# Side-chain preferences of a minibinder against a bacterial Killer protein

The target is Killer protein, of bacterial origin, and the chain considered here may represent a single domain of it.

Target sequence: MIKSFKHKGLKQLFEKGITSGVLAQDAERINDRLQAIDAANEIGELNRQIYKLHPLKGDREGYWSITVRANWRITFQFINGDAYILNYEDYH

The binder is a 67-residue miniprotein that meets the target with two helices.

Starting binder sequence: MKELIEEKEALQKIVELMDEEYEEIRRNNPELSDEDRGYLDFAFEIKIALKKRIRKLKREIDRLRAQ

Structure prediction before any mutation:
């Protein structure tokens, strides 16, 4: 389950369906990915080709990334079926 | 409101049963067969849909309680 967010726009979208904190063109894609993250019991369930799931390294060890569009990513820590510190980032 | 609460609780129970089944399958089959993987992929899509409905029901219940 999703337990915490860093990004306020993701939190508003997931909890209240409020889209104003993200680009309108991306809102459905982001919400679909948030629903999948919330439902996952193991990280392997998020290993879908369009997500390009991969672990982060260095200071972000223990975090994962899934792609929304272009360079935009949802990042999160995943521990024992729970997801923490969800963020939405432009990865360059 | 009573009908919304009953639906939400029924769907939550189904999700709990699906999670228990997932754990049992994974415990008993650490190397998933293609058939088991196909089943679990389908079940995951159903669980997403159920949790999406549960969240909508929670929002509606909370809205009605605030009246």
């Amino acid at each position: 389950m999703i337990k915490s967010f860093k990004h306020k726009g993701l939190k508003q979208l997931f909890e209240k369906g409020i889209t104003s904190g993200v680009l309108a063109q991306d809102a459905e894609r982001i919400n679909d990915r948030l629903q999948a993250i919330d439902a996952a019991n193991e990280i392997g369930e998020l290993n879908r080709q369009i997500y390009k799931l991969h672990p982060l390294k260095g200071d972000r060890e223990g975090y994962w990334s899934i792609t929304v569009r272009a360079n935009w990513r949802i990042t999160f820590q995943f521990i024992n079926g729970d997801a923490y510190i969800l963020n939405y980032e432009d990865y360059h | 409101m009573k009908e919304l609460i009953e639906e939400k609780e029924a769907l939550q129970k189904i999700v709990e049963l699906m999670d228990e089944e997932y754990e049992e399958i994974r415990r008993n089959n650490p190397e998933l067969s293609d058939e088991d993987r196909g089943y679990l992929d389908f079940a995951f899509e159903i669980k997403i849909a159920l949790k999406k409905r549960i969240r909508k029901l929670k929002r509606e219940i909370d809205r009605l309680r605030a009246q």

The site on the target is mostly helical. At one end lie Leu13 to Lys16, followed by Gly17 in a loop. A helix bearing Asn31, Asp32, Gln35, Ala36, Asp38 and Ala39 runs through the middle, and leads into a loop of Ala40, Asn41 and Glu42. Helical Glu45 and Leu46 and the loop residue Arg48 complete the surface.

In the starting design, the binder's first helix presents Asp19, Tyr22 and Arg26 to the region around target Asn41 and Glu42. Its second helix spans the site, from Phe44 among the target's alanines to Arg59 beside target Lys16.

All structures and binding changes described here are computed predictions, and none has been measured. Each variant is made from and compared with the baseline, meaning the best design up to that point.

## The second helix near target Phe14 and Gln35

Mutating binder arginine 55 to glutamine produces tighter predicted binding. The arginine rests against target Phe14, hydrogen-bonds to Gln35 and forms a salt bridge with Asp38. Glutamine retains a bond to Gln35 and adds hydrogen bonds to Asn31 and the Phe14 backbone. The salt bridge disappears, as does a bond from binder Lys51 to the backbone of target Asp38. A shorter amide that can both donate and accept hydrogen bonds apparently suits this polar patch well enough to outweigh those losses. The mutation enters the baseline.

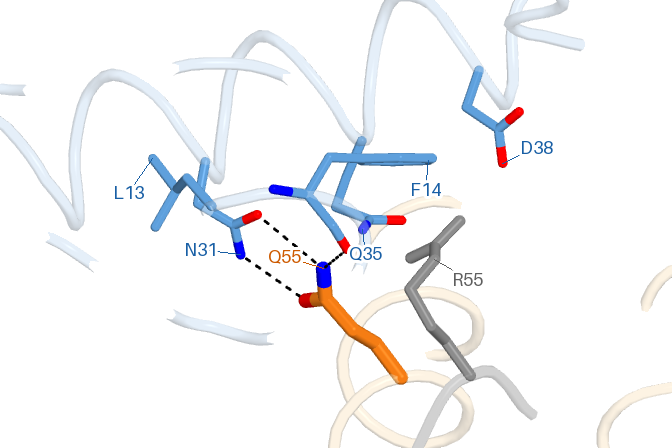
Binder arginine 55 (gray) to glutamine (orange), with target Leu13, Phe14, Asn31, Gln35 and Asp38 in blue. The close-ups each come from a single predicted structure, whose polar contacts are dashed; only those that persist from model to model count as bonds in the text.

## The first helix beside target Asn41

When binder glutamate 23 to phenylalanine is modeled, the complex is stabilized. The glutamate has no persistent partner on the target, whereas the ring lies against Asn41 in the target's loop. The benefit could come from this contact or from removing a negative charge near an acidic part of the target, and this variant alone cannot separate the two. Phe23 is carried forward.

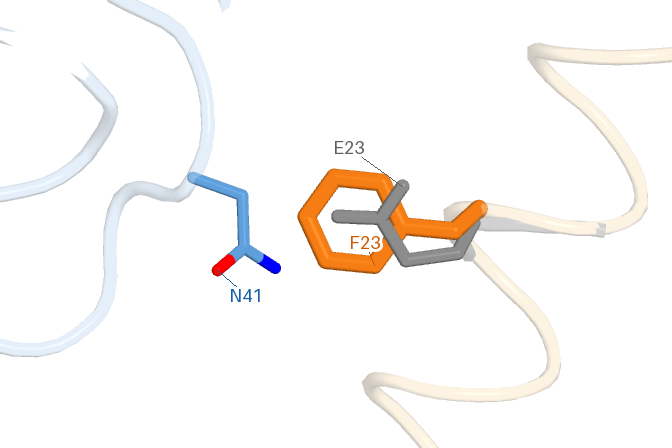
Glutamate 23 to phenylalanine, shown with target Asn41.

## The end of the second helix at target Lys16

With binder arginine 59 to isoleucine, predicted binding improves over the baseline. Before the change, the arginine hydrogen-bonds to the backbone of target Leu13 and Phe14 and leans on Lys16. Isoleucine keeps only the Lys16 contact, but binder Gln55 gains a bond to the Leu13 backbone. A plausible reading is that a compact nonpolar side chain covers the hydrocarbon part of the lysine while leaving the backbone free for the glutamine. Ile59 joins Gln55 and Phe23 in the baseline.

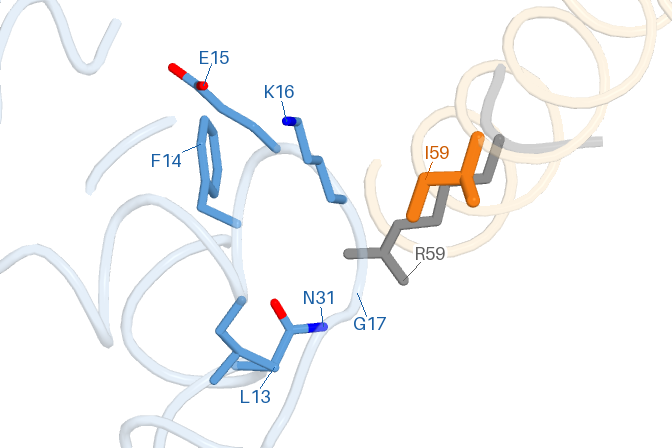
Arginine 59 to isoleucine, with target Leu13 through Gly17 and Asn31.

## Position 23 and the target loop

The next mutation is binder phenylalanine 23 to leucine, and predicted binding holds. Leucine does not maintain the ring's contact with target Asn41, which suggests that this contact contributes little. The baseline keeps phenylalanine.

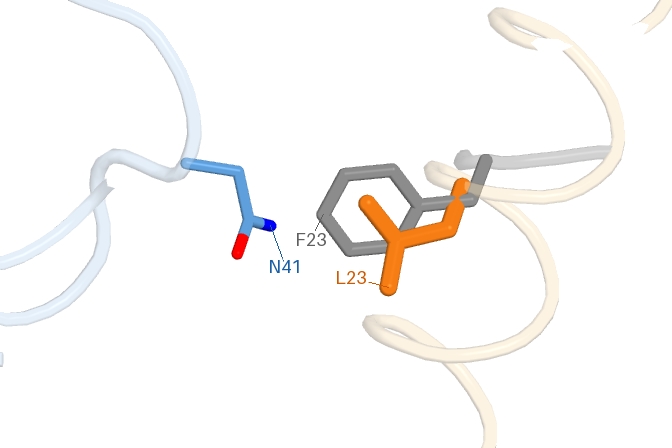
Phenylalanine 23 to leucine, shown with target Asn41.

The variant carrying binder phenylalanine 23 to glutamine is predicted to bind on par with the baseline. Glutamine only grazes target Asn41, and it is not adopted. Because it resembles the original glutamate in size but is neutral, the earlier gain at this position probably owes more to the loss of charge than to the ring.

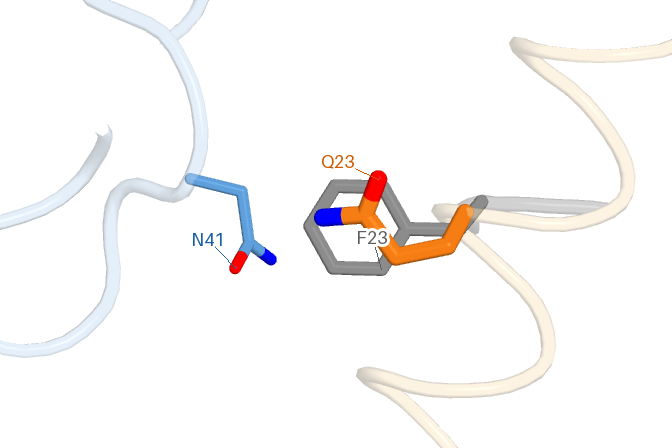
Phenylalanine 23 to glutamine, shown with target Asn41.

## The alanine patch

Changing binder phenylalanine 44 to histidine leaves predicted binding unaltered. From the second helix, phenylalanine covers target Ala36, Ala39 and Ala40 and reaches Glu45, Leu46 and Arg48. The smaller histidine ring stays against Ala36, Ala39 and Glu45 and hydrogen-bonds to the Ala36 backbone, while binder Ile48 picks up target Gln35. These additions may offset the reduced coverage, and the baseline is unchanged.

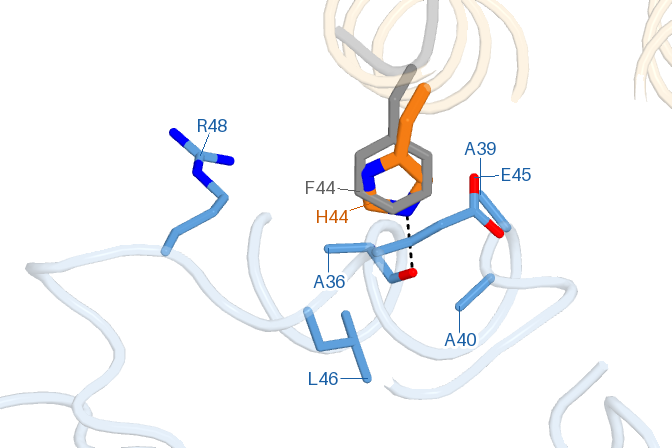
Phenylalanine 44 to histidine, with target Ala36, Ala39, Ala40, Glu45, Leu46 and Arg48.

When binder lysine 47 to valine is modeled, the complex is destabilized. One turn along from Phe44, the lysine lies against target Ala39 and donates a hydrogen bond to its backbone. Valine has no side-chain donor and scarcely reaches Ala39. The bond from binder Asp19 to target Asn41 and the contact of binder Phe44 with target Leu46 also vanish, so the lysine may help seat its neighbors. Lys47 is retained.

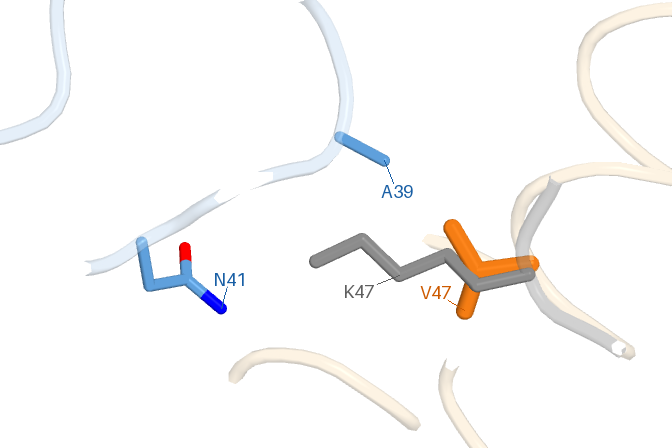
Lysine 47 to valine, with target Ala39 and Asn41.

For binder phenylalanine 44 to leucine, computed binding holds steady against the baseline. Leucine keeps target Ala39, Glu45 and Arg48 but gives up Ala36, Ala40 and Leu46, and binder Ile48 again meets target Gln35. An aromatic ring thus seems dispensable here, although phenylalanine stays in place.

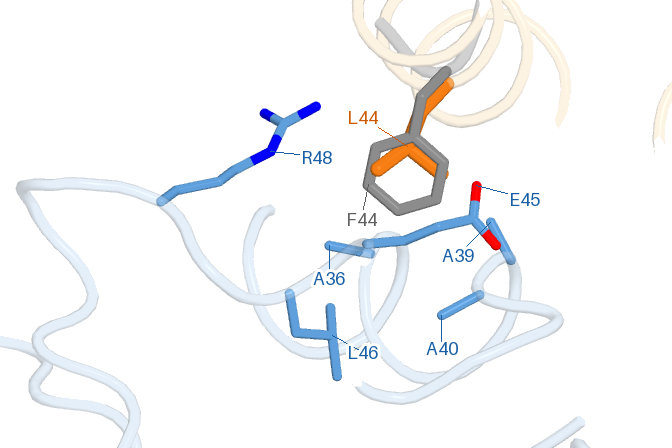
Phenylalanine 44 to leucine, with target Ala36, Ala39, Ala40, Glu45, Leu46 and Arg48.

## The second helix opposite target Asp32 and Lys16

The mutation considered next is binder lysine 52 to arginine, under which predicted binding is maintained. In the baseline, the lysine forms a salt bridge with target Asp32 and rests against Gln35. Arginine does the same, consistent with either long, positively charged side chain serving this role. The change is not taken up.

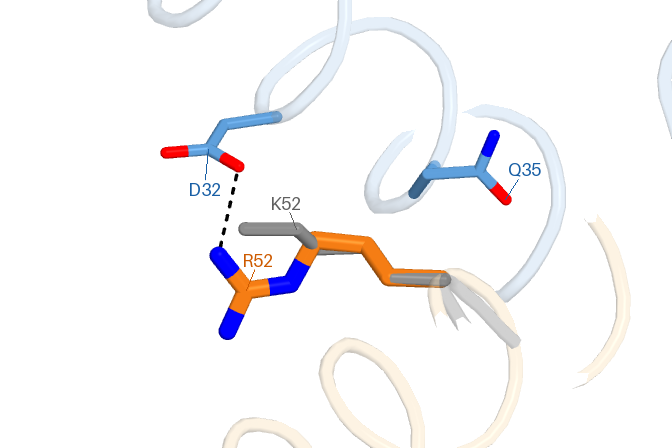
Lysine 52 to arginine, with target Asp32 and Gln35.

A binder with isoleucine 59 changed to valine is expected to bind about as well as the baseline. Both branched side chains sit against target Lys16, so the extra carbon of isoleucine appears to add little. Ile59 remains.

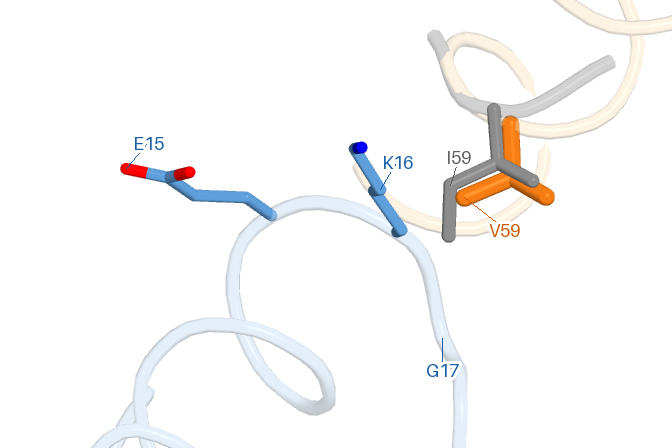
Isoleucine 59 to valine, with target Glu15, Lys16 and Gly17.

## The early turns of the second helix

Mutating binder aspartate 41 to lysine produces far weaker predicted binding. The aspartate makes only glancing contact with target Arg48. Lysine lies against target Ala39 and Ala40, hydrogen-bonds to Asn41 and forms a salt bridge with Glu45, but it does so with the binder docked differently. These contacts therefore cannot be read as additions to the existing interface. A longer, positive side chain near Arg48 may disfavor the original arrangement, and the mutation is set aside.

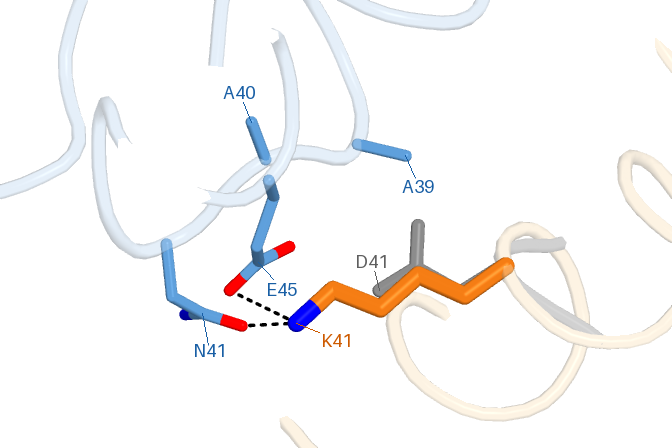
Aspartate 41 to lysine, with the previous binder superposed on the new pose beside target Ala39, Ala40, Asn41 and Glu45.

When binder arginine 37 to lysine is modeled, the complex is essentially unaffected. Neither residue engages the target consistently, and the charge is conserved, which probably accounts for the neutral result. The baseline keeps arginine.

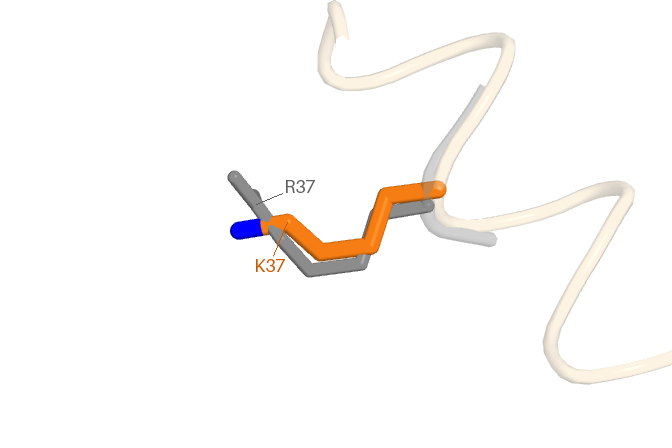
Arginine 37 to lysine, with no target residue near enough to be drawn.

## Both helices around the target loop

On changing binder phenylalanine 23 to methionine, predicted binding stays level with the baseline. The flexible methionine lies against target Asn41, as the ring does. Since leucine and glutamine perform similarly with little or no such contact, neutrality remains the likeliest common factor. Phe23 is kept.

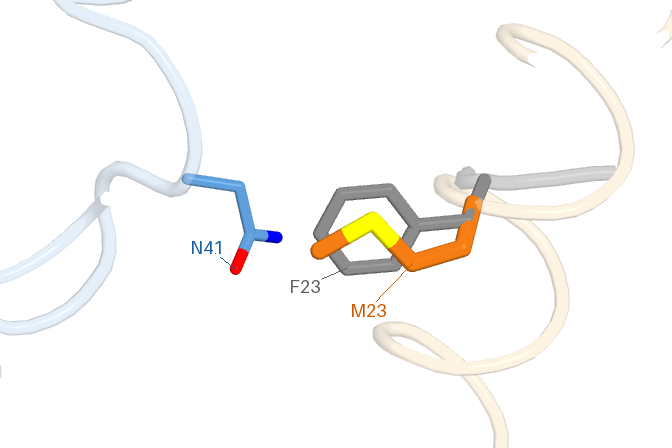
Phenylalanine 23 to methionine, shown with target Asn41.

The next case is binder phenylalanine 44 to valine, for which predicted binding worsens. Of the ring's partners, valine retains only target Glu45, leaving the alanine patch altogether. Binder Tyr22 also parts from target Glu45, and binder Phe23 from target Asn41, although binder Ile48 gains target Gln35. Valine seems too short to reach Ala39, which histidine and leucine both contact. It is not carried forward.

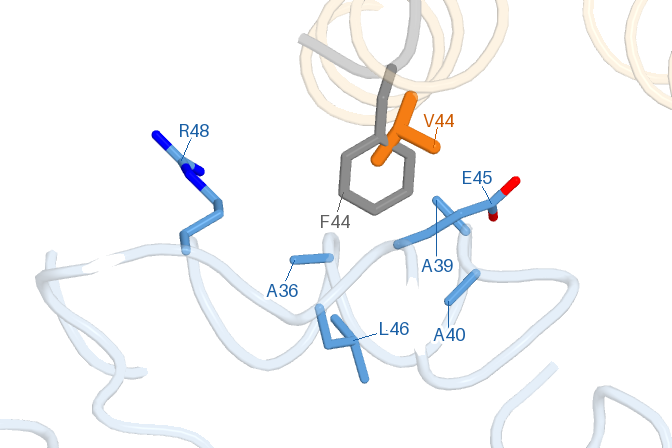
Phenylalanine 44 to valine, with target Ala36, Ala39, Ala40, Glu45, Leu46 and Arg48.

## The lysines facing target Asp38 and Ala39

The variant with binder lysine 51 to valine is predicted to bind more weakly than the baseline. This second-helix lysine lies across target Asp38 and Ala39 and forms a salt bridge with the aspartate. Valine instead touches target Gln35, against which binder Gln55 now also rests. The new contacts apparently cannot replace the lysine's reach and charge pairing, and Lys51 stays.

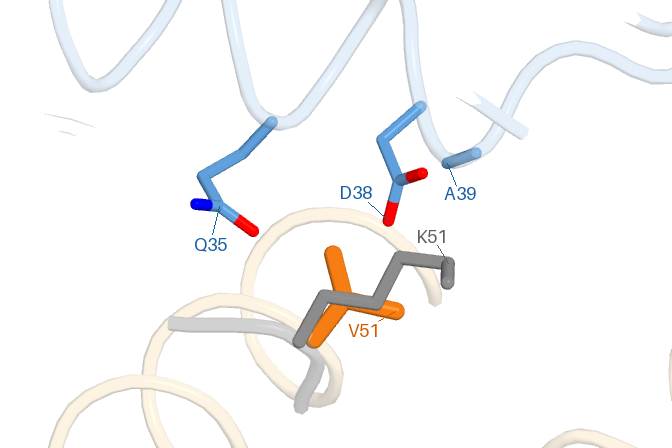
Lysine 51 to valine, with target Gln35, Asp38 and Ala39.

Changing binder lysine 47 to histidine gives much weaker predicted binding. Histidine remains against target Ala39 but lacks the lysine's hydrogen bond to its backbone, and binder Phe44 loses target Leu46. Valine forfeits the same bond, which points to its importance, though the contacts do not explain why the penalty is so large for histidine. Lysine is again retained.

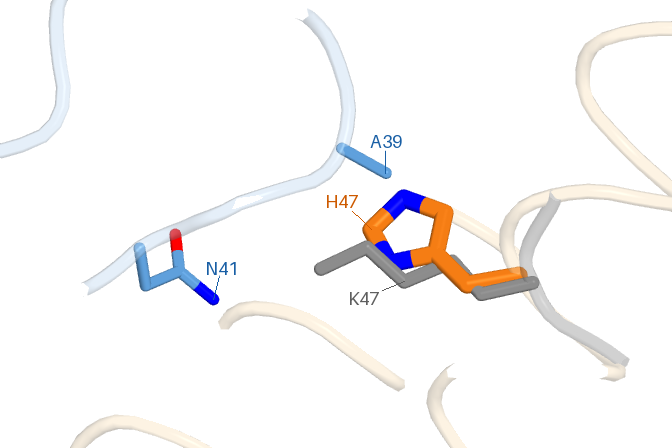
Lysine 47 to histidine, with target Ala39 and Asn41.

## The neighborhood of target Arg48

When binder aspartate 41 to proline is modeled, the complex becomes less stable. The aspartate's marginal contact with target Arg48 is lost, and proline finds no lasting partner. Both proline and lysine remove a negative charge near that arginine, so a longer-range attraction may matter. Proline, lacking a backbone amide hydrogen, could also disturb the helix. Asp41 remains.

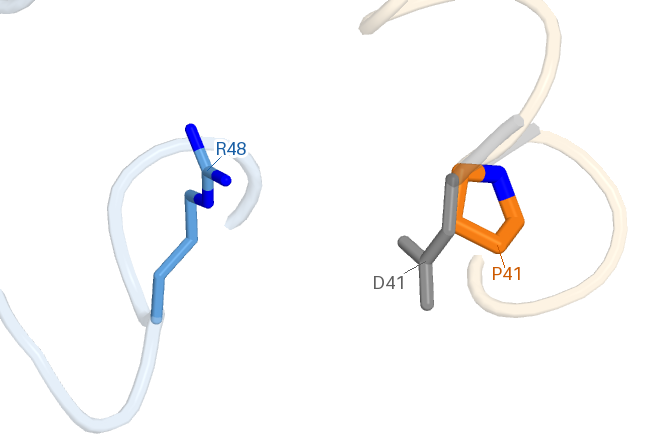
Aspartate 41 to proline, shown with target Arg48.

With binder phenylalanine 44 to methionine, computed binding is about the same as for the baseline. Methionine covers target Ala36, Ala39, Ala40 and Glu45 without the ring's contacts to Leu46 and Arg48. This supports the view that reaching the alanine patch matters more than the exact shape of the side chain. The baseline keeps Phe44.

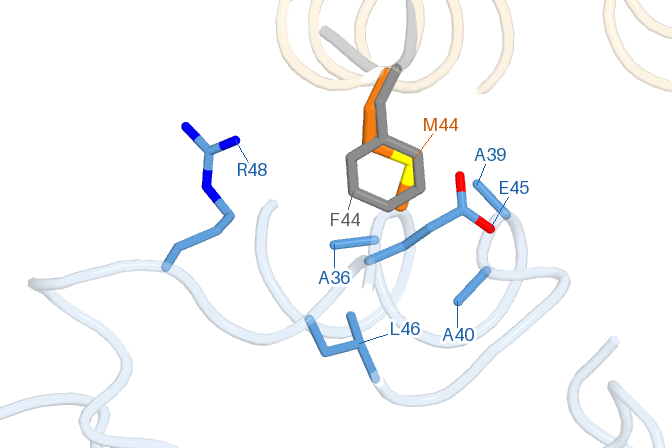
Phenylalanine 44 to methionine, with target Ala36, Ala39, Ala40, Glu45, Leu46 and Arg48.

At the adjacent position the mutation is binder glutamate 45 to tyrosine, and predicted binding holds. The glutamate forms a salt bridge with target Arg48, which tyrosine merely brushes. That bridge seems to contribute little, perhaps because water competes for both charges. The tyrosine is not adopted.

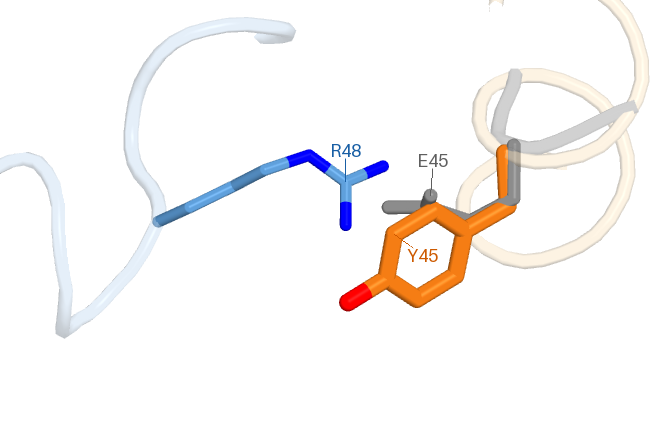
Binder glutamate 45 to tyrosine, shown with target Arg48.

## The interface as a whole

The best design of the series combines arginine 55 to glutamine, glutamate 23 to phenylalanine and arginine 59 to isoleucine. It is predicted to bind far better than the starting design, and its interface is modeled with confidence.

Final binder sequence: MKELIEEKEALQKIVELMDEEYFEIRRNNPELSDEDRGYLDFAFEIKIALKKRIQKLKIEIDRLRAQ

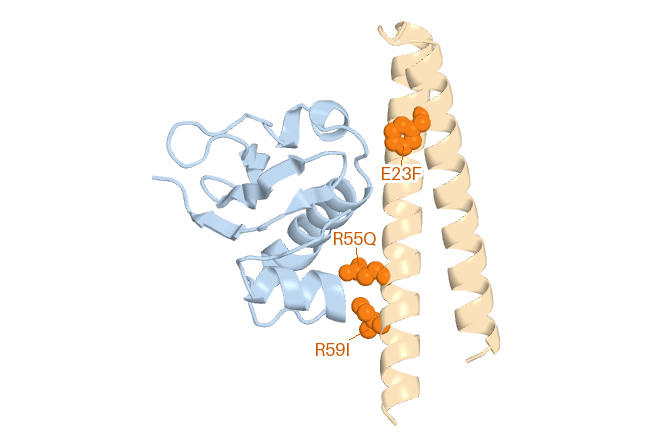
The final complex, with the target in pale blue, the binder in pale orange and side chains that differ from the start as orange spheres.

The predictions favor an interface carried mainly by the binder's second helix. Position 44 calls for a side chain large enough to reach the alanine patch around target Ala39, with phenylalanine, histidine, leucine and methionine all serving. Lysine is favored at 47, where it bonds to the backbone of target Ala39, and at 51, where it pairs with target Asp38. Aspartate is preferred at 41 despite its slight direct contact. Farther along, the predictions favor glutamine at 55, bonding to target Asn31, Gln35 and the backbone of Leu13 and Phe14, together with isoleucine or valine at 59 against target Lys16.

On the binder's first helix, position 23 does comparably well with each neutral residue tried, while Asp19, Tyr22 and Arg26 contact the target loop but remain untested. Binder positions 37 and 52 accept either lysine or arginine, and 45 accepts tyrosine in place of glutamate. The choices to avoid, as far as the predictions go, are valine at 44, 47 or 51, proline at 41, glutamate at 23, arginine at 55 or 59, and above all histidine at 47 and lysine at 41.